# Recognizing a PilZ domain: strand edge, nonpolar surface and charged rim

The site on this bacterial PilZ domain-containing protein poses a mixed chemical problem. An exposed strand offers backbone hydrogen bonds, while the neighboring helices present nonpolar side chains among charged ones. A binder must cover the oily surface without stranding polar groups away from water.

Target sequence: MKTTYNEKRKYSRVPFKTVACLWSQEQGNREIRCDQTRDISLKGIYCYSDVKFSVGTFCDIELHVSDSDKKLVLFLKGIVVRTEEEGMGIKFKEMDLDSFFSLKNILNYNTGDPELIEQEFIQSIKEKND

Starting design, an 84-residue minibinder: QKRLMRRLRRRAERMAKRAFRQMIRELRKALGGESEEEEEFFEEEEESGRPVWATMEQLAITLRTQRMLLKKFKKIEKIKKLLQ

Modelled complex:
Amino acid sequence: MKTTYNEKRKYSRVPFKTVACLWSQEQGNREIRCDQTRDISLKGIYCYSDVKFSVGTFCDIELHVSDSDKKLVLFLKGIVVRTEEEGMGIKFKEMDLDSFFSLKNILNYNTGDPELIEQEFIQSIKEKND
Amino acid sequence: QKRLMRRLRRRAERMAKRAFRQMIRELRKALGGESEEEEEFFEEEEESGRPVWATMEQLAITLRTQRMLLKKFKKIEKIKKLLQ
Repeated sequence: MKTTYNEKRKYSRVPFKTVACLWSQEQGNREIRCDQTRDISLKGIYCYSDVKFSVGTFCDIELHVSDSDKKLVLFLKGIVVRTEEEGMGIKFKEMDLDSFFSLKNILNYNTGDPELIEQEFIQSIKEKND
Repeated sequence: QKRLMRRLRRRAERMAKRAFRQMIRELRKALGGESEEEEEFFEEEEESGRPVWATMEQLAITLRTQRMLLKKFKKIEKIKKLLQ
């Protein structure tokens, strides 16, 4: 059973292992390559990395999602909202429109409930933070 | 026929994606106003290269609007059937 701690996460997060490349122009065009991510939602992603941007850093994000012979790269922009020993959490602020549809499809495939994913996203933006 | 239904579904998905993109552009135009001529001039020709960036709020508003419109179309189809 999920506990009260999971109730604070109203949004579906899907285990998601991919390579993430992050760039911060405000930190001198510094690049961080994360060889593995942990999970993802329509609102954010958690990336494993020993090297981190500080909380509050805006960054450009590329998610390199390999589908066998097909290279799929998602383009997003986000802000680091949390850092931990093993990685950092990033909240999405903008998406390329094609990337939004691709991510939505990935989440739908993994959850099997596309209307739930969309409802959660709409509701979460309306409720603002938390 | 499964293959026909799959083809129709993909076509509907493409149409929904195009409509969503157009709604994002209209929302940006209503809020910003500065890039309207540029967008009108090349909108129709271009699918193959230009990213269309949107904020999380714009995506959510447009998605909600699209879902509301789909609900209305489904309601109209039901009424149309009852009248036939």

Every structure and outcome here is a computed prediction, untested by experiment. Each round mutates the binder and compares the variant with the reference, the best design so far. Mutated residues are always the binder's, and the partners they touch are the target's.

## The strand and the start of helix 3

Round 1 combines Pro51Tyr + Leu59Ala + Leu63Asp. Pro51, in a loop, grazes Asp96. In helix 3, Leu59 rests against Met95, Phe100 and Phe121, and Leu63 against Glu118 and Ile122. The variant is predicted to be a far weaker binder than the reference. No reliable pose emerges. A cavity at 59 and a carboxylate near Glu118 are plausible, inseparable causes.

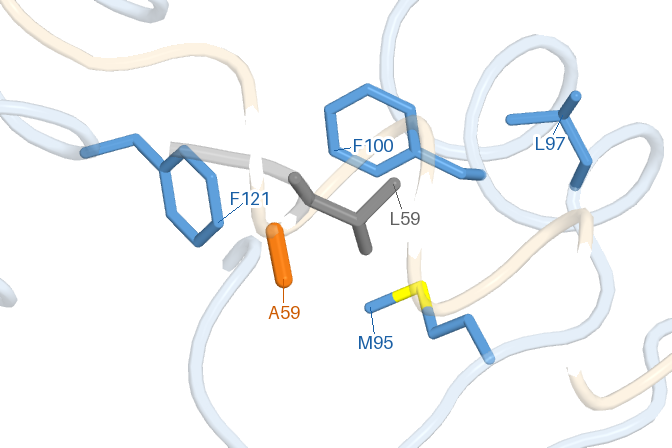
Leu59Ala overlaid on the reference pose near target Met95, Leu97, Phe100 and Phe121, with the old side chain gray, the new one orange and target residues blue. Each close-up shows one of several predicted models, with close polar atoms joined by dashes; a bond that most other predictions lack is treated as absent in the text.

Round 2 tries Trp53Phe + Leu63Ala. Trp53, on the binder's strand, spans Phe75, Leu76, Lys77, Glu94, Met95 and Asp96, while Leu63 meets Glu118 and Ile122. Predicted target engagement is reduced. The pose is uncertain, but both replacements are smaller and probably cover less surface.

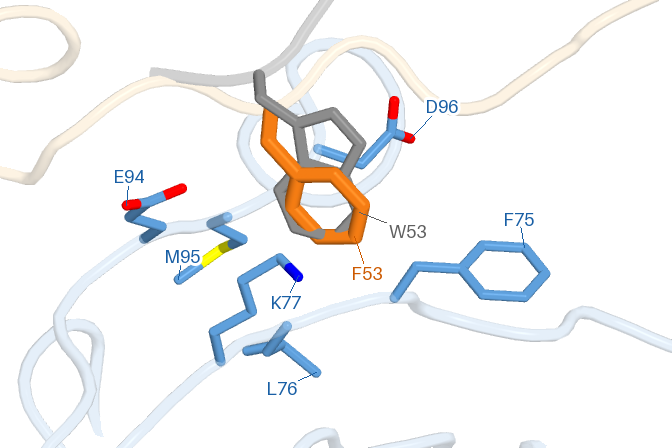
Trp53Phe beside target Phe75, Leu76, Lys77 and Glu94 to Asp96.

## Helix 3 and its margins

Round 3 introduces Glu13Ser + Thr55Ser + Arg64Glu. Glu13, in helix 1, has no steady partner, and Thr55, on the strand, touches Glu94. Arg64 lies on Ile122, close to the similarly charged Lys126. With these mutations, binding is expected to go up, and the variant becomes the reference. Ser13 remains free, Ser55 skims Lys93 and Glu94, and Glu64 keeps Ile122 while forming a salt bridge with Lys126. Relief of repulsion may help, although helix 1 contacts also rearrange and no mutation is isolated.

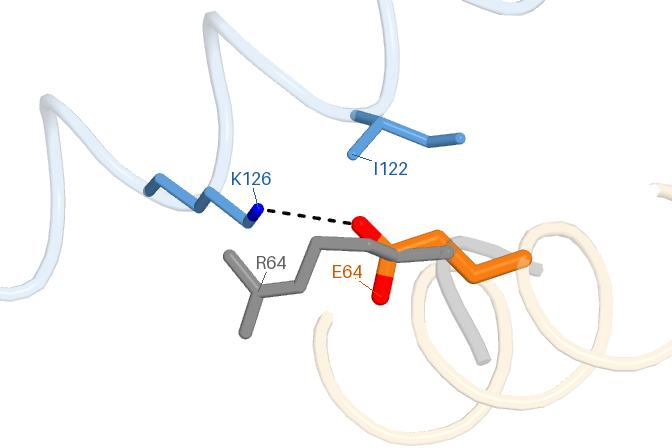
Arg64Glu with target Ile122 and Lys126.

Round 4 makes Leu59Pro alone, replacing the side chain that sits against Met95, Phe100 and Phe121. In predicted binding, the reference has a large advantage. The variant finds no dependable pose. Like alanine, proline probably underfills this space, and it also lacks the amide hydrogen a helix uses for hydrogen bonding.

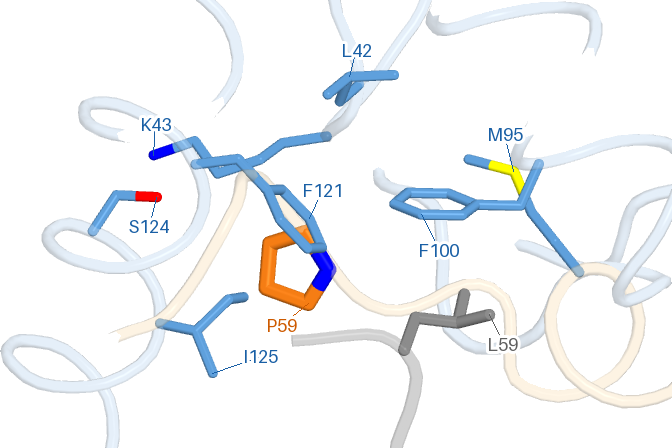
Leu59Pro overlaid on the reference pose, amid target residues including Met95, Phe100 and Phe121.

Round 5 tests Leu63Met + Arg67Leu + Lys71Arg. Leu63 now contacts Phe100, Lys104, Glu118 and Ile122. Arg67 forms a salt bridge with Glu118 and a hydrogen bond with Gln119, and Lys71 has no steady partner. The variant is modelled as a much weaker binder. Met63 trades Lys104 for Phe121, while Leu67 and Arg71 only brush the target. Losing the polar bonds of Arg67 may be costly, though methionine could share responsibility.

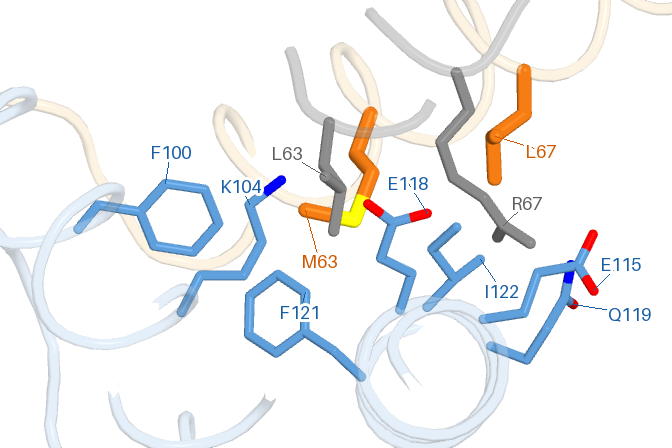
Leu63Met and Arg67Leu near target Phe100, Lys104, Glu118, Gln119, Phe121 and Ile122.

Round 6 pairs Glu26Val + Glu57Phe. Glu26, in helix 1, grazes Asn105. Glu57, in helix 3, lies against Ile125 and hydrogen-bonds to Asn129. Computed engagement is sharply reduced. No pose is trustworthy, but phenylalanine cannot reproduce that hydrogen bond, and valine is less suited to a helix.

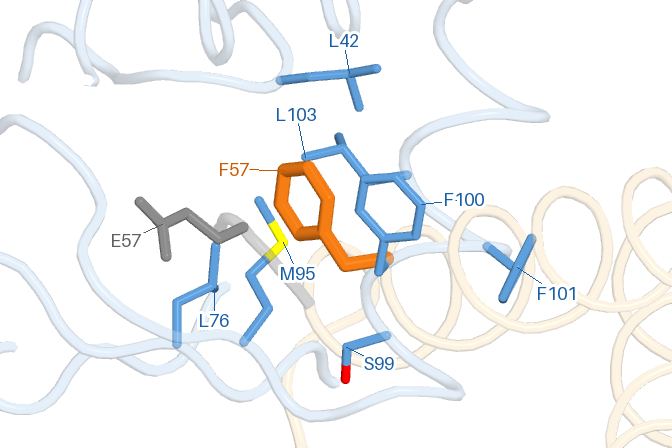
Glu57Phe overlaid on the reference pose, with target residues including Leu42, Leu76, Met95, Phe100 and Phe101.

## The strand and the central helical face

Round 7 isolates Trp53Met, at the residue covering Phe75 to Lys77 and Glu94 to Asp96. Binding is predicted to go down. Methionine retains these partners except Phe75, suggesting that a flexible chain covers this surface less well than a broad indole ring.

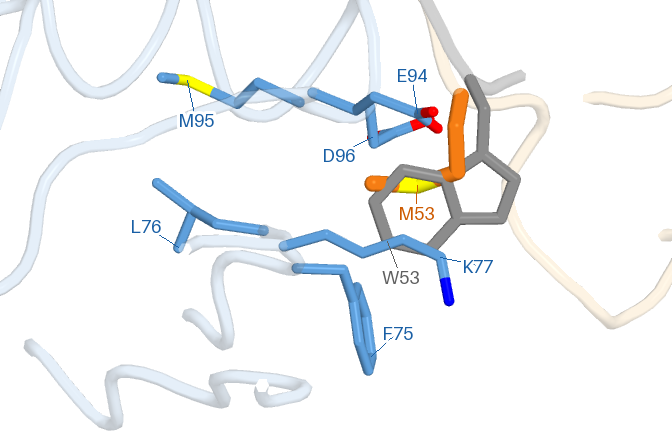
Trp53Met against target Phe75, Leu76, Lys77 and Glu94 to Asp96.

Round 8 applies Pro51Tyr + Leu63Arg. Pro51 leans on Asp96, and Leu63 sits among Phe100, Lys104, Glu118 and Ile122. The predicted comparison strongly favors the reference. The variant's placement is uncertain. Either charge may be hard to bury at 63, but Pro51Tyr accompanies both aspartate and arginine and could itself be disruptive.

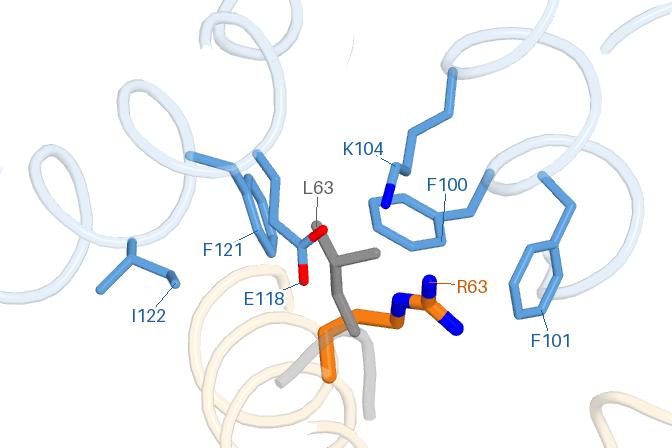
Leu63Arg among target Phe100, Phe101, Lys104, Glu118, Phe121 and Ile122.

## The polar rim

Round 9 combines Glu26Asp + Glu57Pro, altering the light touch on Asn105 and the contacts with Ile125 and Asn129. The variant is predicted to bind far more weakly. It has no convincing pose. Aspartate keeps the charge at 26, whereas proline removes the side-chain hydrogen bond at 57 and constrains the backbone.

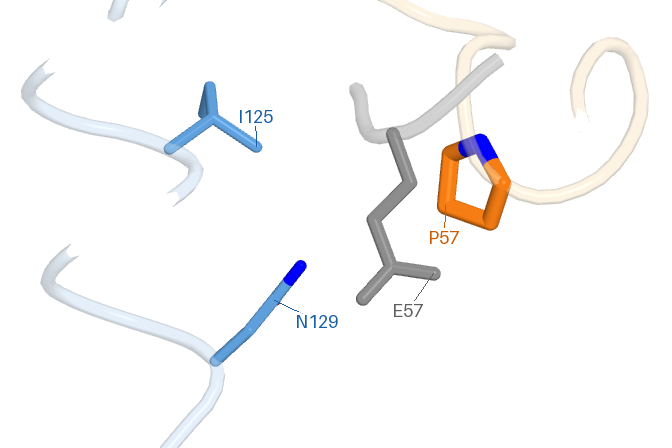
Glu57Pro overlaid on the reference pose beside target Ile125 and Asn129.

Round 10 changes the same glutamates, with the same partners, through Glu26Ser + Glu57Ala. Predicted engagement is greatly reduced. Again the pose is unresolved. Alanine suits helices, so loss of the Glu57 side chain is a more economical explanation than backbone strain, although position 26 changes every time too.

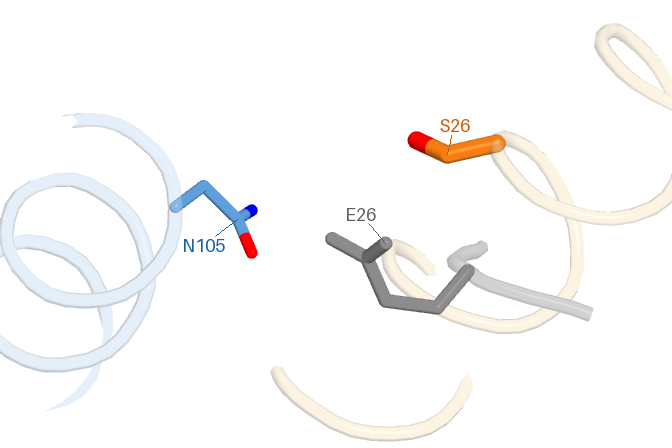
Glu26Ser overlaid on the reference pose near target Asn105.

Round 11 makes Gln22Met + Glu64Val. Gln22, in helix 1, touches Phe101, while Glu64 contacts Ile122 and pairs with Lys126. Binding is expected to rise, and this variant becomes the reference. Met22 has no steady partner, and Val64 keeps only Ile122. The binder's Ser13 now reaches Phe101, and its Lys17 replaces Arg18 against Leu97 and Asp98. The Lys126 salt bridge thus appears dispensable. Nonpolar packing without repulsion may suffice at 64, though credit cannot be divided.

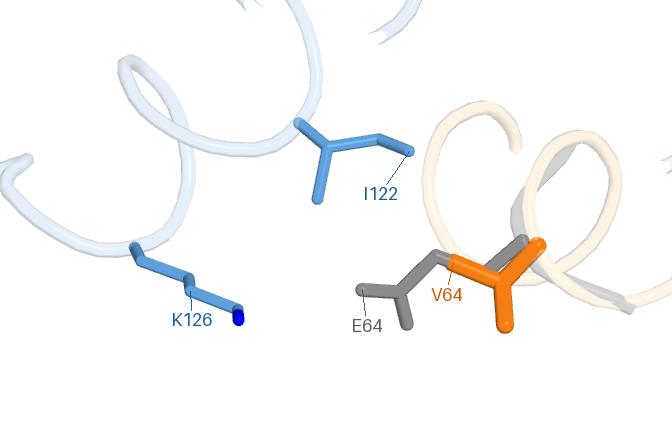
Glu64Val with target Ile122 and Lys126.

## Around the target's Leu97 and Phe101

Round 12 tries Phe20Glu + Val52Gly. Phe20, in helix 1, rests on Leu97, and the backbone of Val52 hydrogen-bonds to Asp96 and Leu97. The reference holds a large predicted advantage. No credible pose results. Glutamate would bring charge to a nonpolar contact, and glycine may loosen the backbone leading into the strand.

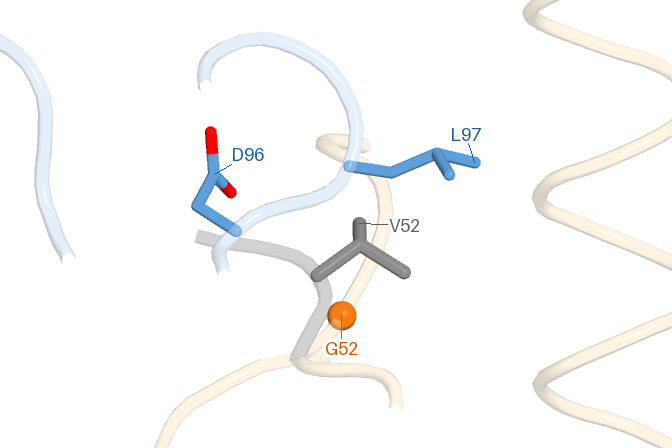
Val52Gly beside target Asp96 and Leu97.

Round 13 tests Thr62Ala + Leu63Met + Leu69Ile in helix 3. Thr62 touches Phe101, Leu63 contacts Phe100, Lys104, Glu118 and Ile122, and Leu69 has no steady partner. The variant is computed to be a far weaker binder. Yet Ala62 retains Phe101, Met63 adds Phe121, and Ile69 stays free. A few contacts shift elsewhere, without clearly explaining the drop. Both Met63 variants fare badly, hinting that leucine's branched shape matters.

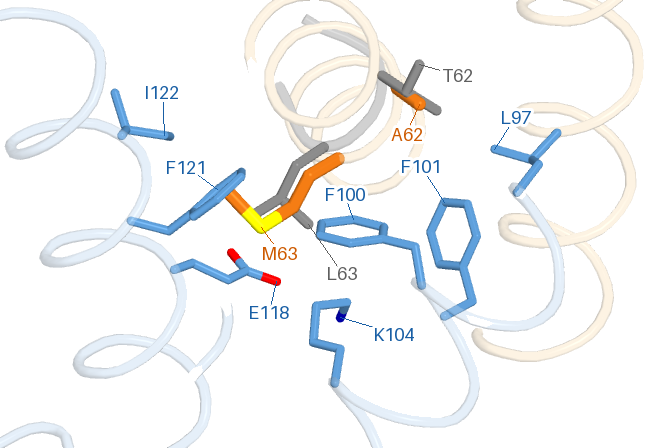
Leu63Met and Thr62Ala near target Leu97, Phe100, Phe101, Lys104, Glu118, Phe121 and Ile122.

## The outer reaches of the binder

Round 14 introduces Leu70Phe + Lys74Arg, farther along helix 3, where neither residue steadily touches the target. Predicted engagement is comparable, and the reference stays. The new side chains also lack partners, which probably explains the tolerance, although the binder's Arg67 loses its hydrogen bond to Gln119.

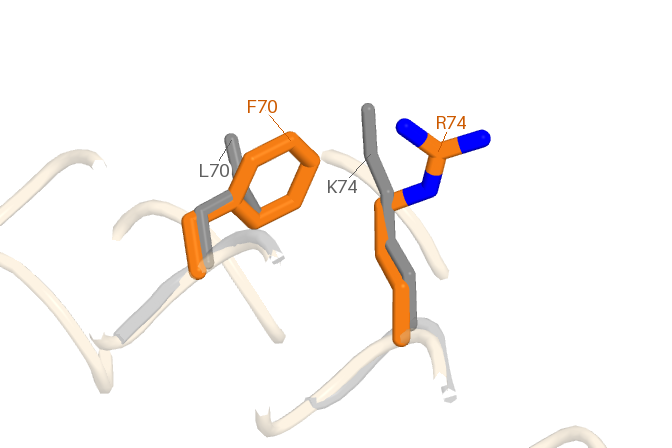
Lys74Arg and Leu70Phe, with no target residue close enough to draw.

Round 15 applies Ser13Glu alone, restoring the starting residue where serine touches Phe101. Binding is predicted to go up, making this the reference. Glu13 keeps Phe101 and adds a hydrogen bond to Asn105, probably through its longer reach. It had no steady partner originally, so its value seems to depend on how helix 1 sits.

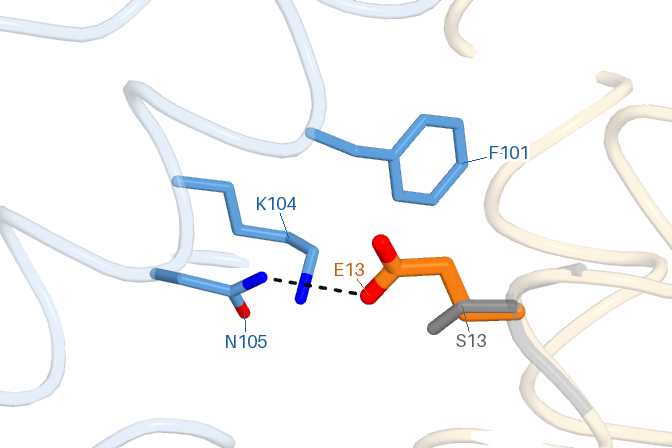
Ser13Glu near target Phe101, Lys104 and Asn105.

Round 16 combines Glu26Lys + Trp53Lys + Thr62Val. Glu26 now lacks a steady partner, Trp53 covers Phe75 to Lys77 and Glu94 to Asp96, and Thr62 touches Phe101. The predicted advantage goes to the reference. Lys26 stays free and Val62 keeps Phe101, but Lys53 retains only the like-charged Lys77. Hydrogen bonds from the binder's Glu13 to Asn105 and Val52 to Asp96 also disappear. Lost coverage at 53 is the likeliest cause, consistent with the other replacements there.

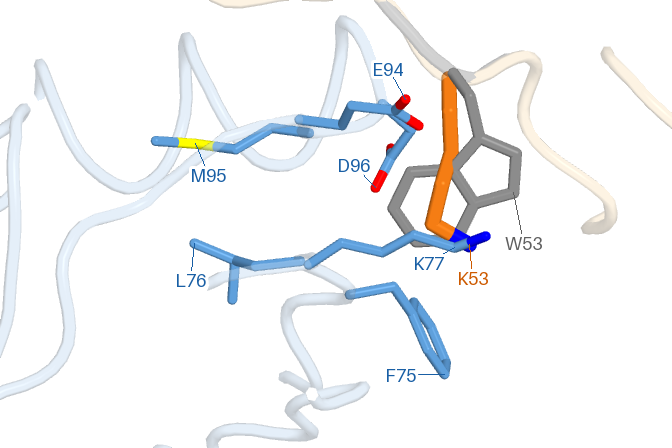
Trp53Lys beside target Phe75, Leu76, Lys77 and Glu94 to Asp96.

## The whole interface

The best design comes from round 15. It carries Gln22Met + Thr55Ser + Arg64Val relative to the start, has a confidently modelled interface and is predicted to bind far better.

Final design: QKRLMRRLRRRAERMAKRAFRMMIRELRKALGGESEEEEEFFEEEEESGRPVWASMEQLAITLVTQRMLLKKFKKIEKIKKLLQ

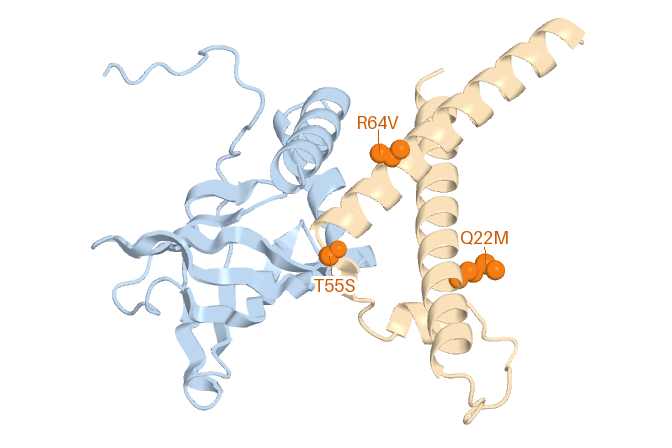
The final complex, with the target pale blue, the binder pale orange and side chains differing from the start as orange spheres.

The predictions favor a binder whose backbone at Val52 and Ala54 pairs with the target's Met95 to Leu97, with a broad tryptophan at 53 reaching the target's Phe75. They favor leucines at 59 and 63 over the nonpolar surface of the target's Met95, Phe100, Phe121 and Ile122, along with phenylalanine at 20 against Leu97 and valine at 64 against Ile122.

At the rim, the favored design pairs its Glu13 and Glu57 with the target's Asn105 and Asn129, its Lys17 and Arg21 with Asp98, and its Arg9 and Arg67 with Glu118. The predictions discourage shrinking or charging the central nonpolar residues, proline at 59, methionine at 63 and positive charge beside the target's Lys126. The evidence is most direct at binder positions 13, 53 and 59, where mutations are examined singly.